# Antibody Fv variants against a Hyphomicrobium DUF6894 protein

The target is a DUF6894 domain-containing protein from Hyphomicrobium.

Target sequence: MRYYFHLESGTNIHIDPRGVDFERRTDVINHASAMARDLGDDERWVGWSLRVIDEGNAEVFCVPIRASVLSTK

Starting Fv, numbered sequentially along each chain: VH: QVQLQQSGPRLVRPSQTLSLTCAISGDSIRNAGMTWSWIRQSPSRGLEWLGRTIVSGSFVNDYAVSVKSRITVNPDTSRNQFTLQLNSVTPEDTALYYCAREFTYLPSDDIWGQGTLVTVSS VL: QSALTQPASVSGSPGQSITISCTGTSSDVGRGNFVSWYQQHPDKAPKVLLYEFSGRSSGVSSRFSGSKSGNTASLTISGLQAEDQADYHCSSIAGGGEYVFGGGTKLTVL

Predicted complex (target, then binder):
Amino acid sequence: MRYYFHLESGTNIHIDPRGVDFERRTDVINHASAMARDLGDDERWVGWSLRVIDEGNAEVFCVPIRASVLSTK
Amino acid sequence: QVQLQQSGPRLVRPSQTLSLTCAISGDSIRNAGMTWSWIRQSPSRGLEWLGRTIVSGSFVNDYAVSVKSRITVNPDTSRNQFTLQLNSVTPEDTALYYCAREFTYLPSDDIWGQGTLVTVSS
Amino acid sequence: QSALTQPASVSGSPGQSITISCTGTSSDVGRGNFVSWYQQHPDKAPKVLLYEFSGRSSGVSSRFSGSKSGNTASLTISGLQAEDQADYHCSSIAGGGEYVFGGGTKLTVL
């Protein structure tokens, strides 16, 4: 099934027009979690949310993008 | 400086498998948030995106509909490279093949290999 | 057949502005989705100039700009220079996640 990984903050939306095919729902959640962590290294996306939608337009997962926190910080 | 160096045969016979390699220097194939792609170019069809492997904890593959029954993109972390396999080739697969790196989440600078002209002919 | 329509060739003189069009459908260019522009010199790989129809790649001159209206995206090159002579490709993302390209436009600088 194809899943879409949109970014949003209030009314601002960065749409994923391609999506990615996954066979297992746990792989979708793992991919989205990794994506959210990576985006947390970029100040432009901190405070946005990653919203995962399936091809039937149902929400599968949503996670906030948090700033990366290092022990030396 | 990130560079993509391509290698592979320049002549492949019909019905055989086309195999190309893209070696990465100055970056890791495991770099999170990167997409590693194969694109080809021919006079009749122009540029065509073929497939990619996406790094997100593991590798996730995504292929163009036109080739998905015949294509495999394989990451090789031990050699820091990724390969294209295209099975059952015909003369219509004759093209200039490129590998490329791009950010998955943010449009930005892409890095392309030098290109490999592959001829499919008897 | 390319999914996106570009003129086969465009020409201009040094210092002029030229525009290259890229026409698709409501399912790709018109979706409000990404359009990217690539420059390709002879015997070289393509290089992205603009992404998300107006974002500029690192080191790309502000002489390159993008716009979109309806199902048509446009690349404008102002202050045309000899080194701008190249092939130019547009791309978009069609419904179902298909990445599609235009047929390319050869720019000749006279």
């Amino acid at each position: 099934m194809r899943y879409y990984f949109h970014l949003e903050s209030g009314t601002n939306i960065h749409i994923d027009p391609r999506g990615v095919d996954f066979e297992r729902r746990t792989d979708v959640i793992n991919h989205a979690s990794a994506m959210a962590r990576d985006l947390g290294d970029d100040e432009r996306w901190v405070g946005w949310s990653l919203r995962v939608i399936d091809e039937g337009n149902a929400e599968v997962f949503c996670v906030p993008i948090r700033a990366s926190v290092l022990s030396t910080k | 400086q990130v560079q993509l160096q391509q290698s592979g045969p320049r002549l492949v016979r019909p019905s055989q498998t086309l195999s190309l390699t893209c070696a990465i220097s100055g970056d890791s194939i495991r770099n999170a948030g990167m997409t590693w792609s194969w694109i080809r170019q021919s006079p009749s069809r122009g540029l065509e995106w073929l497939g990619r492997t996406i790094v997100s904890g593991s590798f996730v593959n995504d292929y163009a509909v036109s080739v998905k029954s015949r294509i495999t993109v394989n990451p090789d972390t031990s050699r820091n490279q990724f390969t294209l396999q295209l099975n059952s080739v015909t003369p219509e697969d004759t093209a200039l093949y490129y590998c490329a790196r791009e950010f998955t989440y943010l449009p930005s600078d892409d890095i392309w290999g030098q290109g490999t002209l592959v001829t499919v002919s008897s | 057949q390319s999914a996106l329509t570009q003129p086969a060739s465009v020409s201009g003189s040094p210092g002029q502005s030229i525009t290259i069009s890229c026409t698709g459908t409501s399912s790709d260019v018109g979706r409000g989705n990404f359009v990217s522009w690539y420059q390709q010199h002879p015997d070289k790989a393509p290089k992205v100039l603009l992404y998300e129809f107006s974002g500029r790649s690192s080191g790309v001159s502000s002489r390159f700009s993008g716009s979109k209206s309806g199902n048509t995206a446009s690349l404008t090159i102002s202050g045309l220079q000899a080194e701008d002579q190249a092939d130019y490709h547009c791309s978009s993302i069609a419904g179902g996640g298909e990445y599609v390209f235009g047929g390319g436009t050869k720019l000749t600088v006279l």

None of these antibodies has been made or assayed, so every structure and binding effect is a prediction.

## CDR-H2 at the target helix

The first variant is VH S56G/S58K. VH S56 rests against target H31 and hydrogen-bonds to it, while VH S58 has no lasting contact. The pair makes the Fv bind far better in the prediction, and this variant becomes the current lead. VH G56 bonds to target H31 through its backbone, and VH K58 only grazes that histidine. Glycine may let the loop sit more comfortably against the helix, but neither substitution can be credited alone.

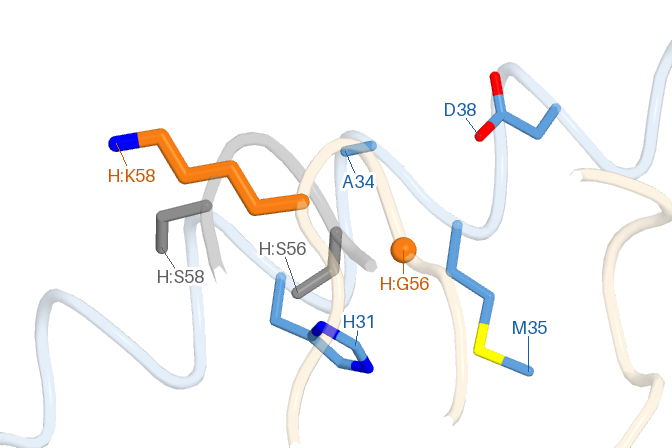
VH S56G/S58K, with old side chains in gray, new in orange, and target H31, A34, M35 and D38 in blue. In every panel, a dashed line is a polar contact in that particular model; the text counts only contacts that most of the models share.

## CDR-H3 and CDR-L3

VH F103Y and VL G96N together replace a ring lying against target W45 and a glycine whose backbone bonds to target R2. The combination hurts predicted binding and is dropped. VH Y103 holds no stable contact, and VL N96 scarcely reaches target R2. Either change could be responsible.

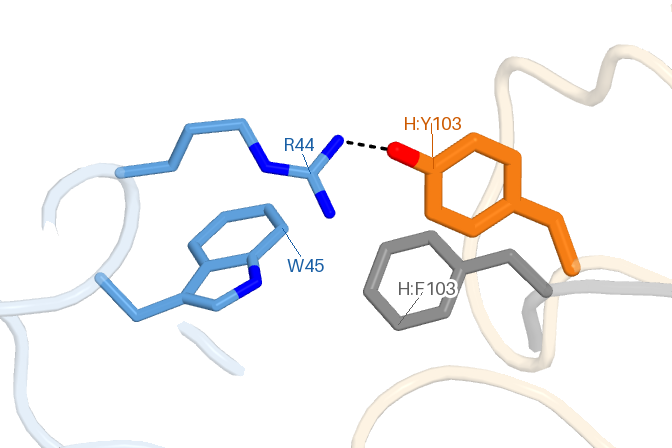
VH F103Y beside target R44 and W45.

VL G96N alone isolates the change at the glycine bonded to target R2. With it in place, the Fv is predicted to underperform the current lead. The backbone hydrogen bond survives, so the contacts do not explain the loss. The loop may prefer a conformation that glycine adopts more easily.

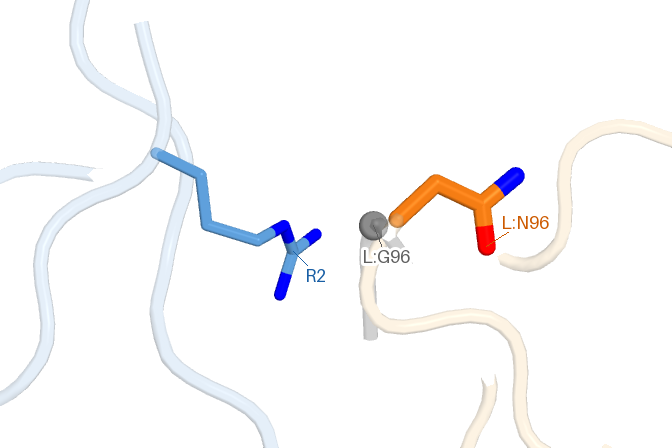
VL G96N beside target R2.

## The VH loops along the helix and strands

VH A32F puts an aromatic ring in CDR-H1, where alanine sits against target D38 and L39. It makes modelled binding far worse. VH F32 keeps both neighbors and adds target M35, but extra contact need not mean a better fit. The ring probably crowds a spot suited to a methyl group.

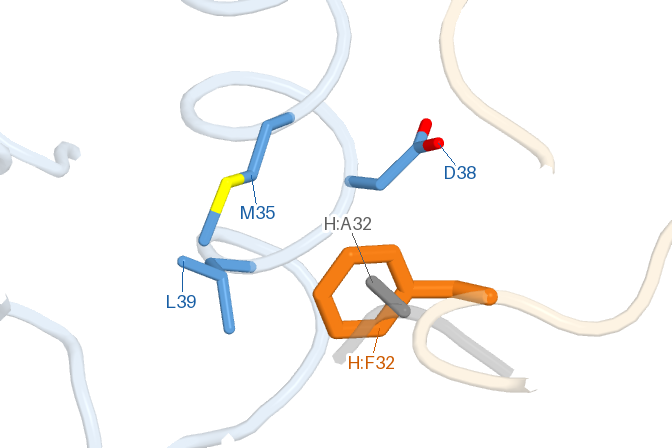
VH A32F with target M35, D38 and L39.

VH V55P replaces a CDR-H2 valine that only brushes target H31 and M35. The substitution helps predicted binding and joins the current lead. Proline itself hardly meets target H31, but VH I54 gains contact with target V20, and VH D62 forms a salt bridge with target R18. Proline restricts the backbone, so it may hold the loop in a shape that presents other residues well.

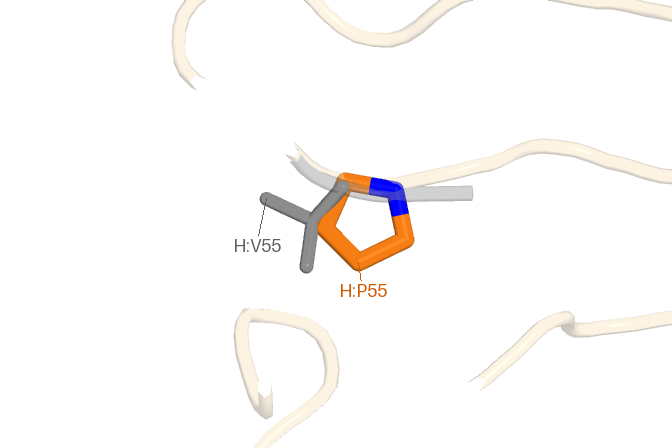
VH V55P, with no target residue near enough to be drawn.

VH I54L/Y105V alters two loops. VH I54 touches target V20, while VH Y105 nestles among target F5, L7, H14, I15, D16 and M35 and hydrogen-bonds to the backbone of that F5. This variant is predicted to fall far behind the current lead. VH L54 still meets target V20, but VH V105 reaches only target L7 and H14. Losing the tyrosine's broad ring and hydroxyl is the likelier cause, although the substitutions are not tested separately.

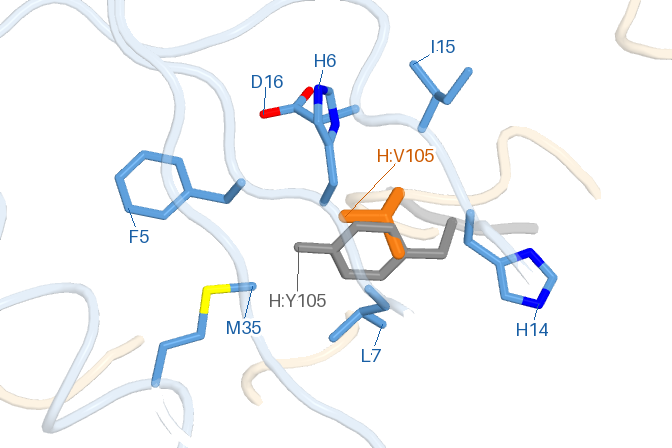
VH Y105V among target F5, L7, H14, I15, D16 and M35.

VH P55Q exchanges the proline, in glancing contact with target H31, for a flexible polar residue. It makes the Fv bind far worse in the model. Glutamine skims the same histidine, but VH I54 leaves target V20, VH T104 leaves target D16, and VH Y105 loses its bond to target F5. These scattered losses suggest that VH position 55 acts through loop shape.

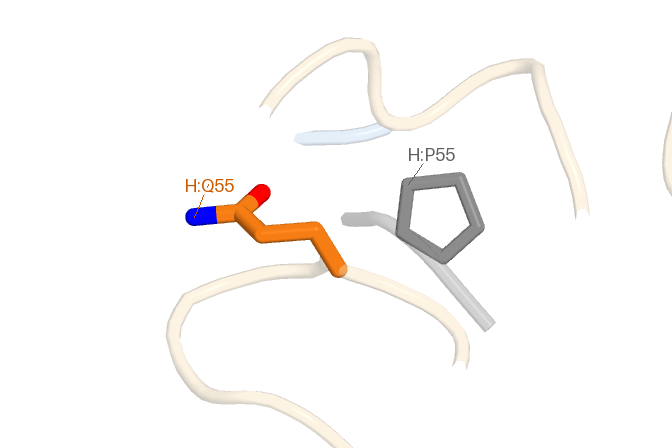
VH P55Q, with no target residue within drawing range.

VH V60T introduces a hydroxyl where valine lies against target V20, F22 and H31. This badly hurts predicted binding. The model cannot place the variant reliably, so its contacts are unknown. Threonine and valine are similar in shape, which points to the cost of putting a polar group against a largely hydrophobic patch.

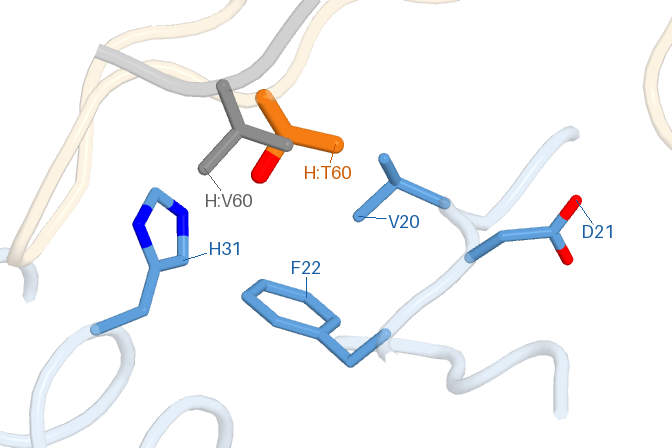
VH V60T laid onto the current lead's pose, with target V20, D21, F22 and H31.

VH G57S adds a small side chain where glycine just reaches target A34. With serine in place, the Fv is predicted to outperform the current lead, and the substitution is carried forward. VH S57 rests on target N30, VH K58 forms a salt bridge with target D27, and VH A32 gains contact with target A34 and a backbone bond to target D38. Some contacts go, including the bond from VH G56 to target H31. The loops seem to settle differently along the helix, with a net benefit.

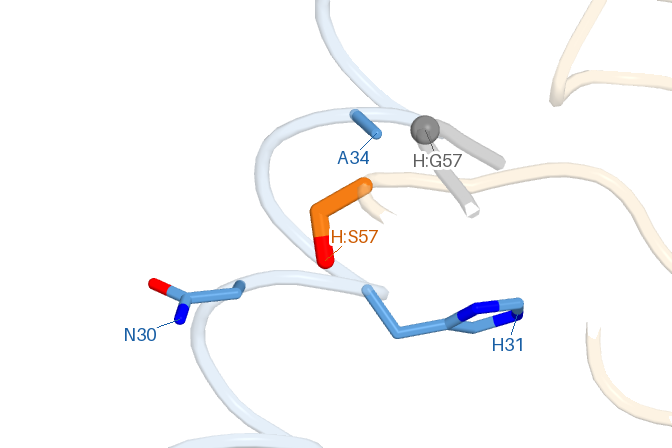
VH G57S with target N30, H31 and A34.

## The VL loops and CDR-H3

VL F34M replaces a CDR-L1 ring that covers target I15 and P17. It makes little difference to predicted binding, and the current lead keeps phenylalanine. VL M34 retains only the contact with target P17, suggesting that a flexible hydrophobic side chain is enough here.

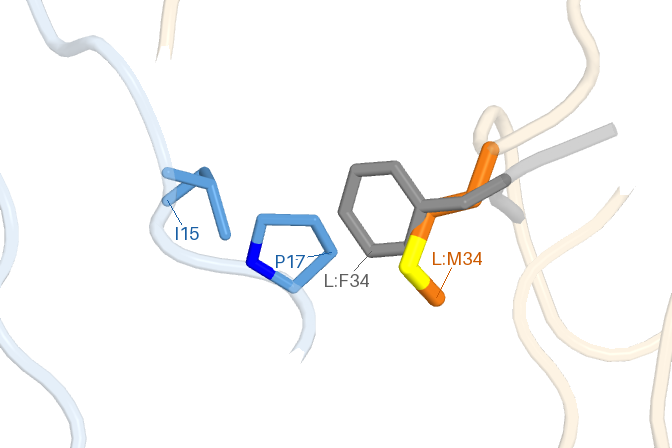
VL F34M beside target I15 and P17.

VH D109L swaps the aspartate in a salt bridge with target R44 for a nonpolar residue. Computed binding suffers greatly, and no dependable arrangement of the complex emerges. Leucine cannot pair with arginine, so loss of the charge interaction is a plausible cause, though a change in CDR-H3 shape is also possible.

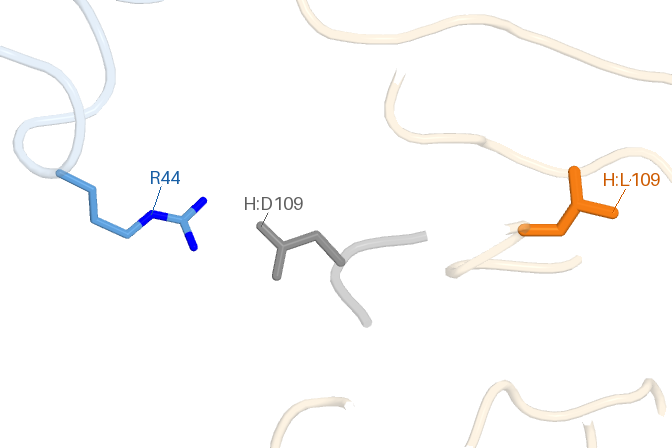
VH D109L laid onto the current lead's pose, with target R44.

VL G97R places a long, positive side chain where glycine's backbone bonds to target R18. The variant roughly matches the current lead in predicted binding and is not adopted. VL R97 forms a salt bridge with target D21, lies against target R2 and bonds to it through the backbone. These gains may be offset by repulsion between the two arginines and loss of the bond to target R18.

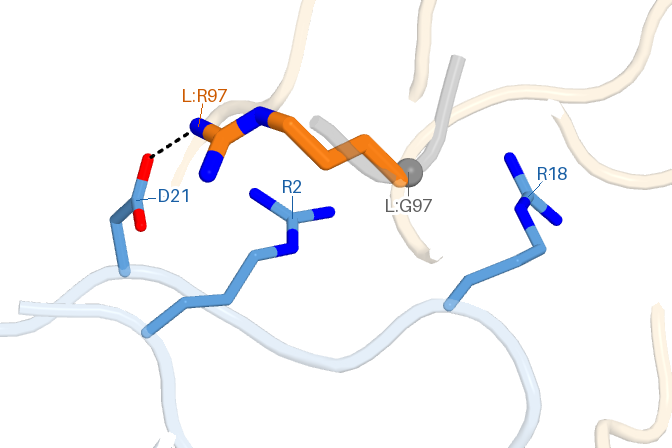
VL G97R with target R2, R18 and D21.

VH F103I substitutes a branched aliphatic side chain for the ring resting on target L39 and W45. It makes predicted binding far worse. VH I103 finds no lasting contact, and VH A32 and S57 lose contacts on the helix, although new ones appear around target R18. Hydrophobicity alone seems insufficient without phenylalanine's reach and flat face.

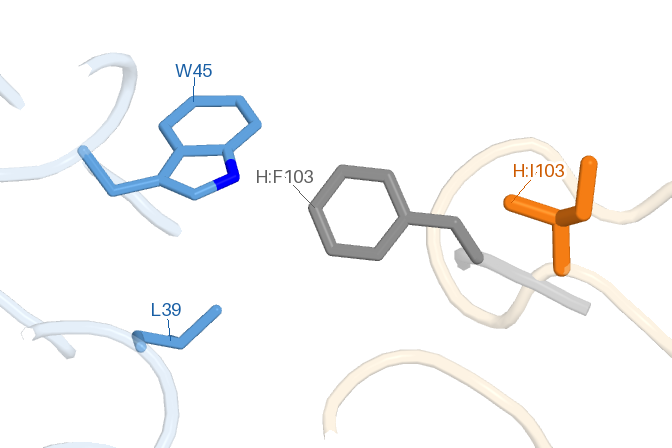
VH F103I beside target L39 and W45.

VL G97E puts a negative charge at the glycine bonded to target R18. This severely hurts predicted binding, and the model gives no trustworthy placement. Because arginine is tolerated here, size alone is an unlikely explanation. Repulsion from target D21 may outweigh any attraction to the target's nearby arginines.

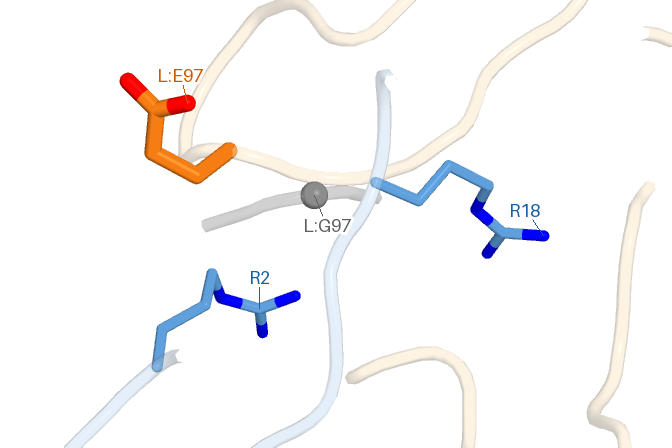
VL G97E laid onto the current lead's pose, with target R2 and R18.

VH F103H and VL Y99R change two aromatic residues, the first touching target L39 and W45 and the second target R18. With both in place, the Fv is expected to trail the current lead by a wide margin. VH H103 makes no persistent contact, and VL R99 brings a positive charge close to target R18. Lost hydrophobic packing and charge repulsion could both contribute, in unknown shares.

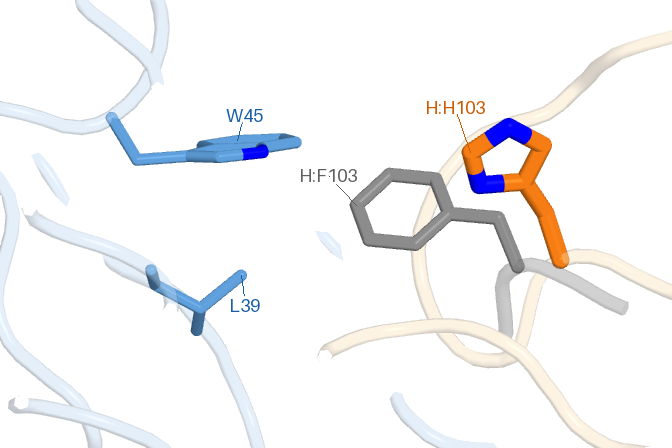
VH F103H beside target L39 and W45.

## CDR-H1 and CDR-L1

VH A32R comes with VL F34Y. The alanine touches target A34 and D38 and bonds to the latter through its backbone, while the phenylalanine covers target I15 and P17. The pair makes modelled binding worse. VL Y34 keeps the ring's contacts. VH R32 keeps the backbone bond and lies on target A34 and M35, but approaches positively charged target R37, and CDR-H2 loses its contacts with target F22, D27 and N30. Arginine's bulk and charge are plausible causes, though its effect is not isolated.

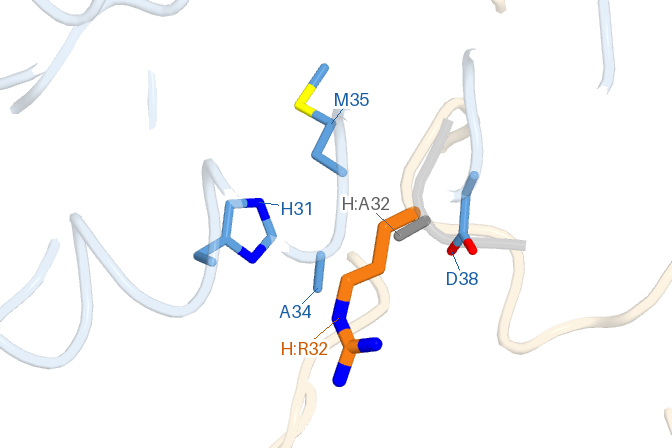
VH A32R with target H31, A34, M35 and D38.

VH A32L gives the same position, next to target A34 and D38, a larger uncharged side chain. It greatly hurts predicted binding. VH L32 spreads over target H31, A34, M35 and D38, yet CDR-H2 again loses target F22, D27 and N30. Bulk here probably displaces the neighboring loop even without a charge.

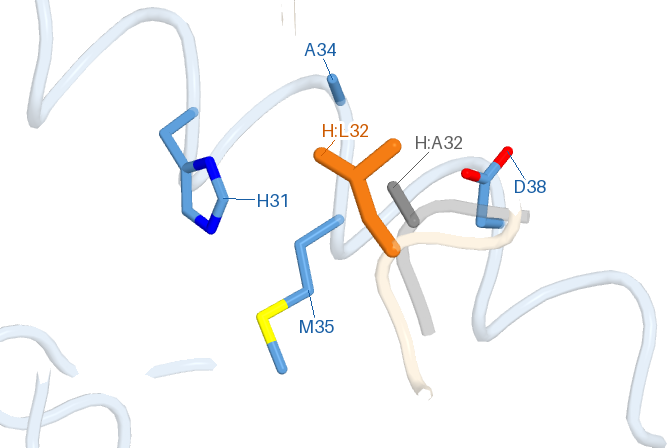
VH A32L with target H31, A34, M35 and D38.

## The whole interface

The best design overall carries VH V55P/S56G/G57S/S58K, all in CDR-H2, and is predicted to bind far better than the starting Fv. Its interface is modelled with confidence.

Its sequence: VH: QVQLQQSGPRLVRPSQTLSLTCAISGDSIRNAGMTWSWIRQSPSRGLEWLGRTIPGSKFVNDYAVSVKSRITVNPDTSRNQFTLQLNSVTPEDTALYYCAREFTYLPSDDIWGQGTLVTVSS VL: QSALTQPASVSGSPGQSITISCTGTSSDVGRGNFVSWYQQHPDKAPKVLLYEFSGRSSGVSSRFSGSKSGNTASLTISGLQAEDQADYHCSSIAGGGEYVFGGGTKLTVL

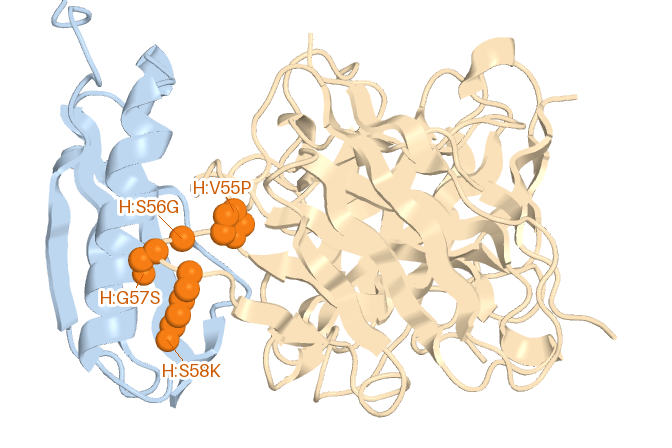
The whole final complex, with the target in pale blue, the Fv in pale orange and side chains that differ from the start as orange spheres.

The predictions favor an interface carried by CDR-H3 and CDR-H2. In CDR-H3, that means tyrosine at VH 105 for broad packing and a bond to the target F5 backbone, phenylalanine at VH 103 against target L39 and W45, and aspartate at VH 109 opposite target R44. In CDR-H2, they favor a nonpolar valine at VH 60 against target V20 and F22, and proline, glycine, serine and lysine at VH 55 to 58, which appear to shape the loop and reach target D27 and N30.

Small residues do best at VH 32 and VL 96. VL I93 and Y99 cover the target loop around R18, while VL 34 tolerates methionine and VL 97 tolerates arginine. The predictions argue against bulk at VH 32, a polar group at VH 60, glutamine for the proline at VH 55, a negative charge at VL 97, and giving up the aromatic contacts or salt bridge of CDR-H3.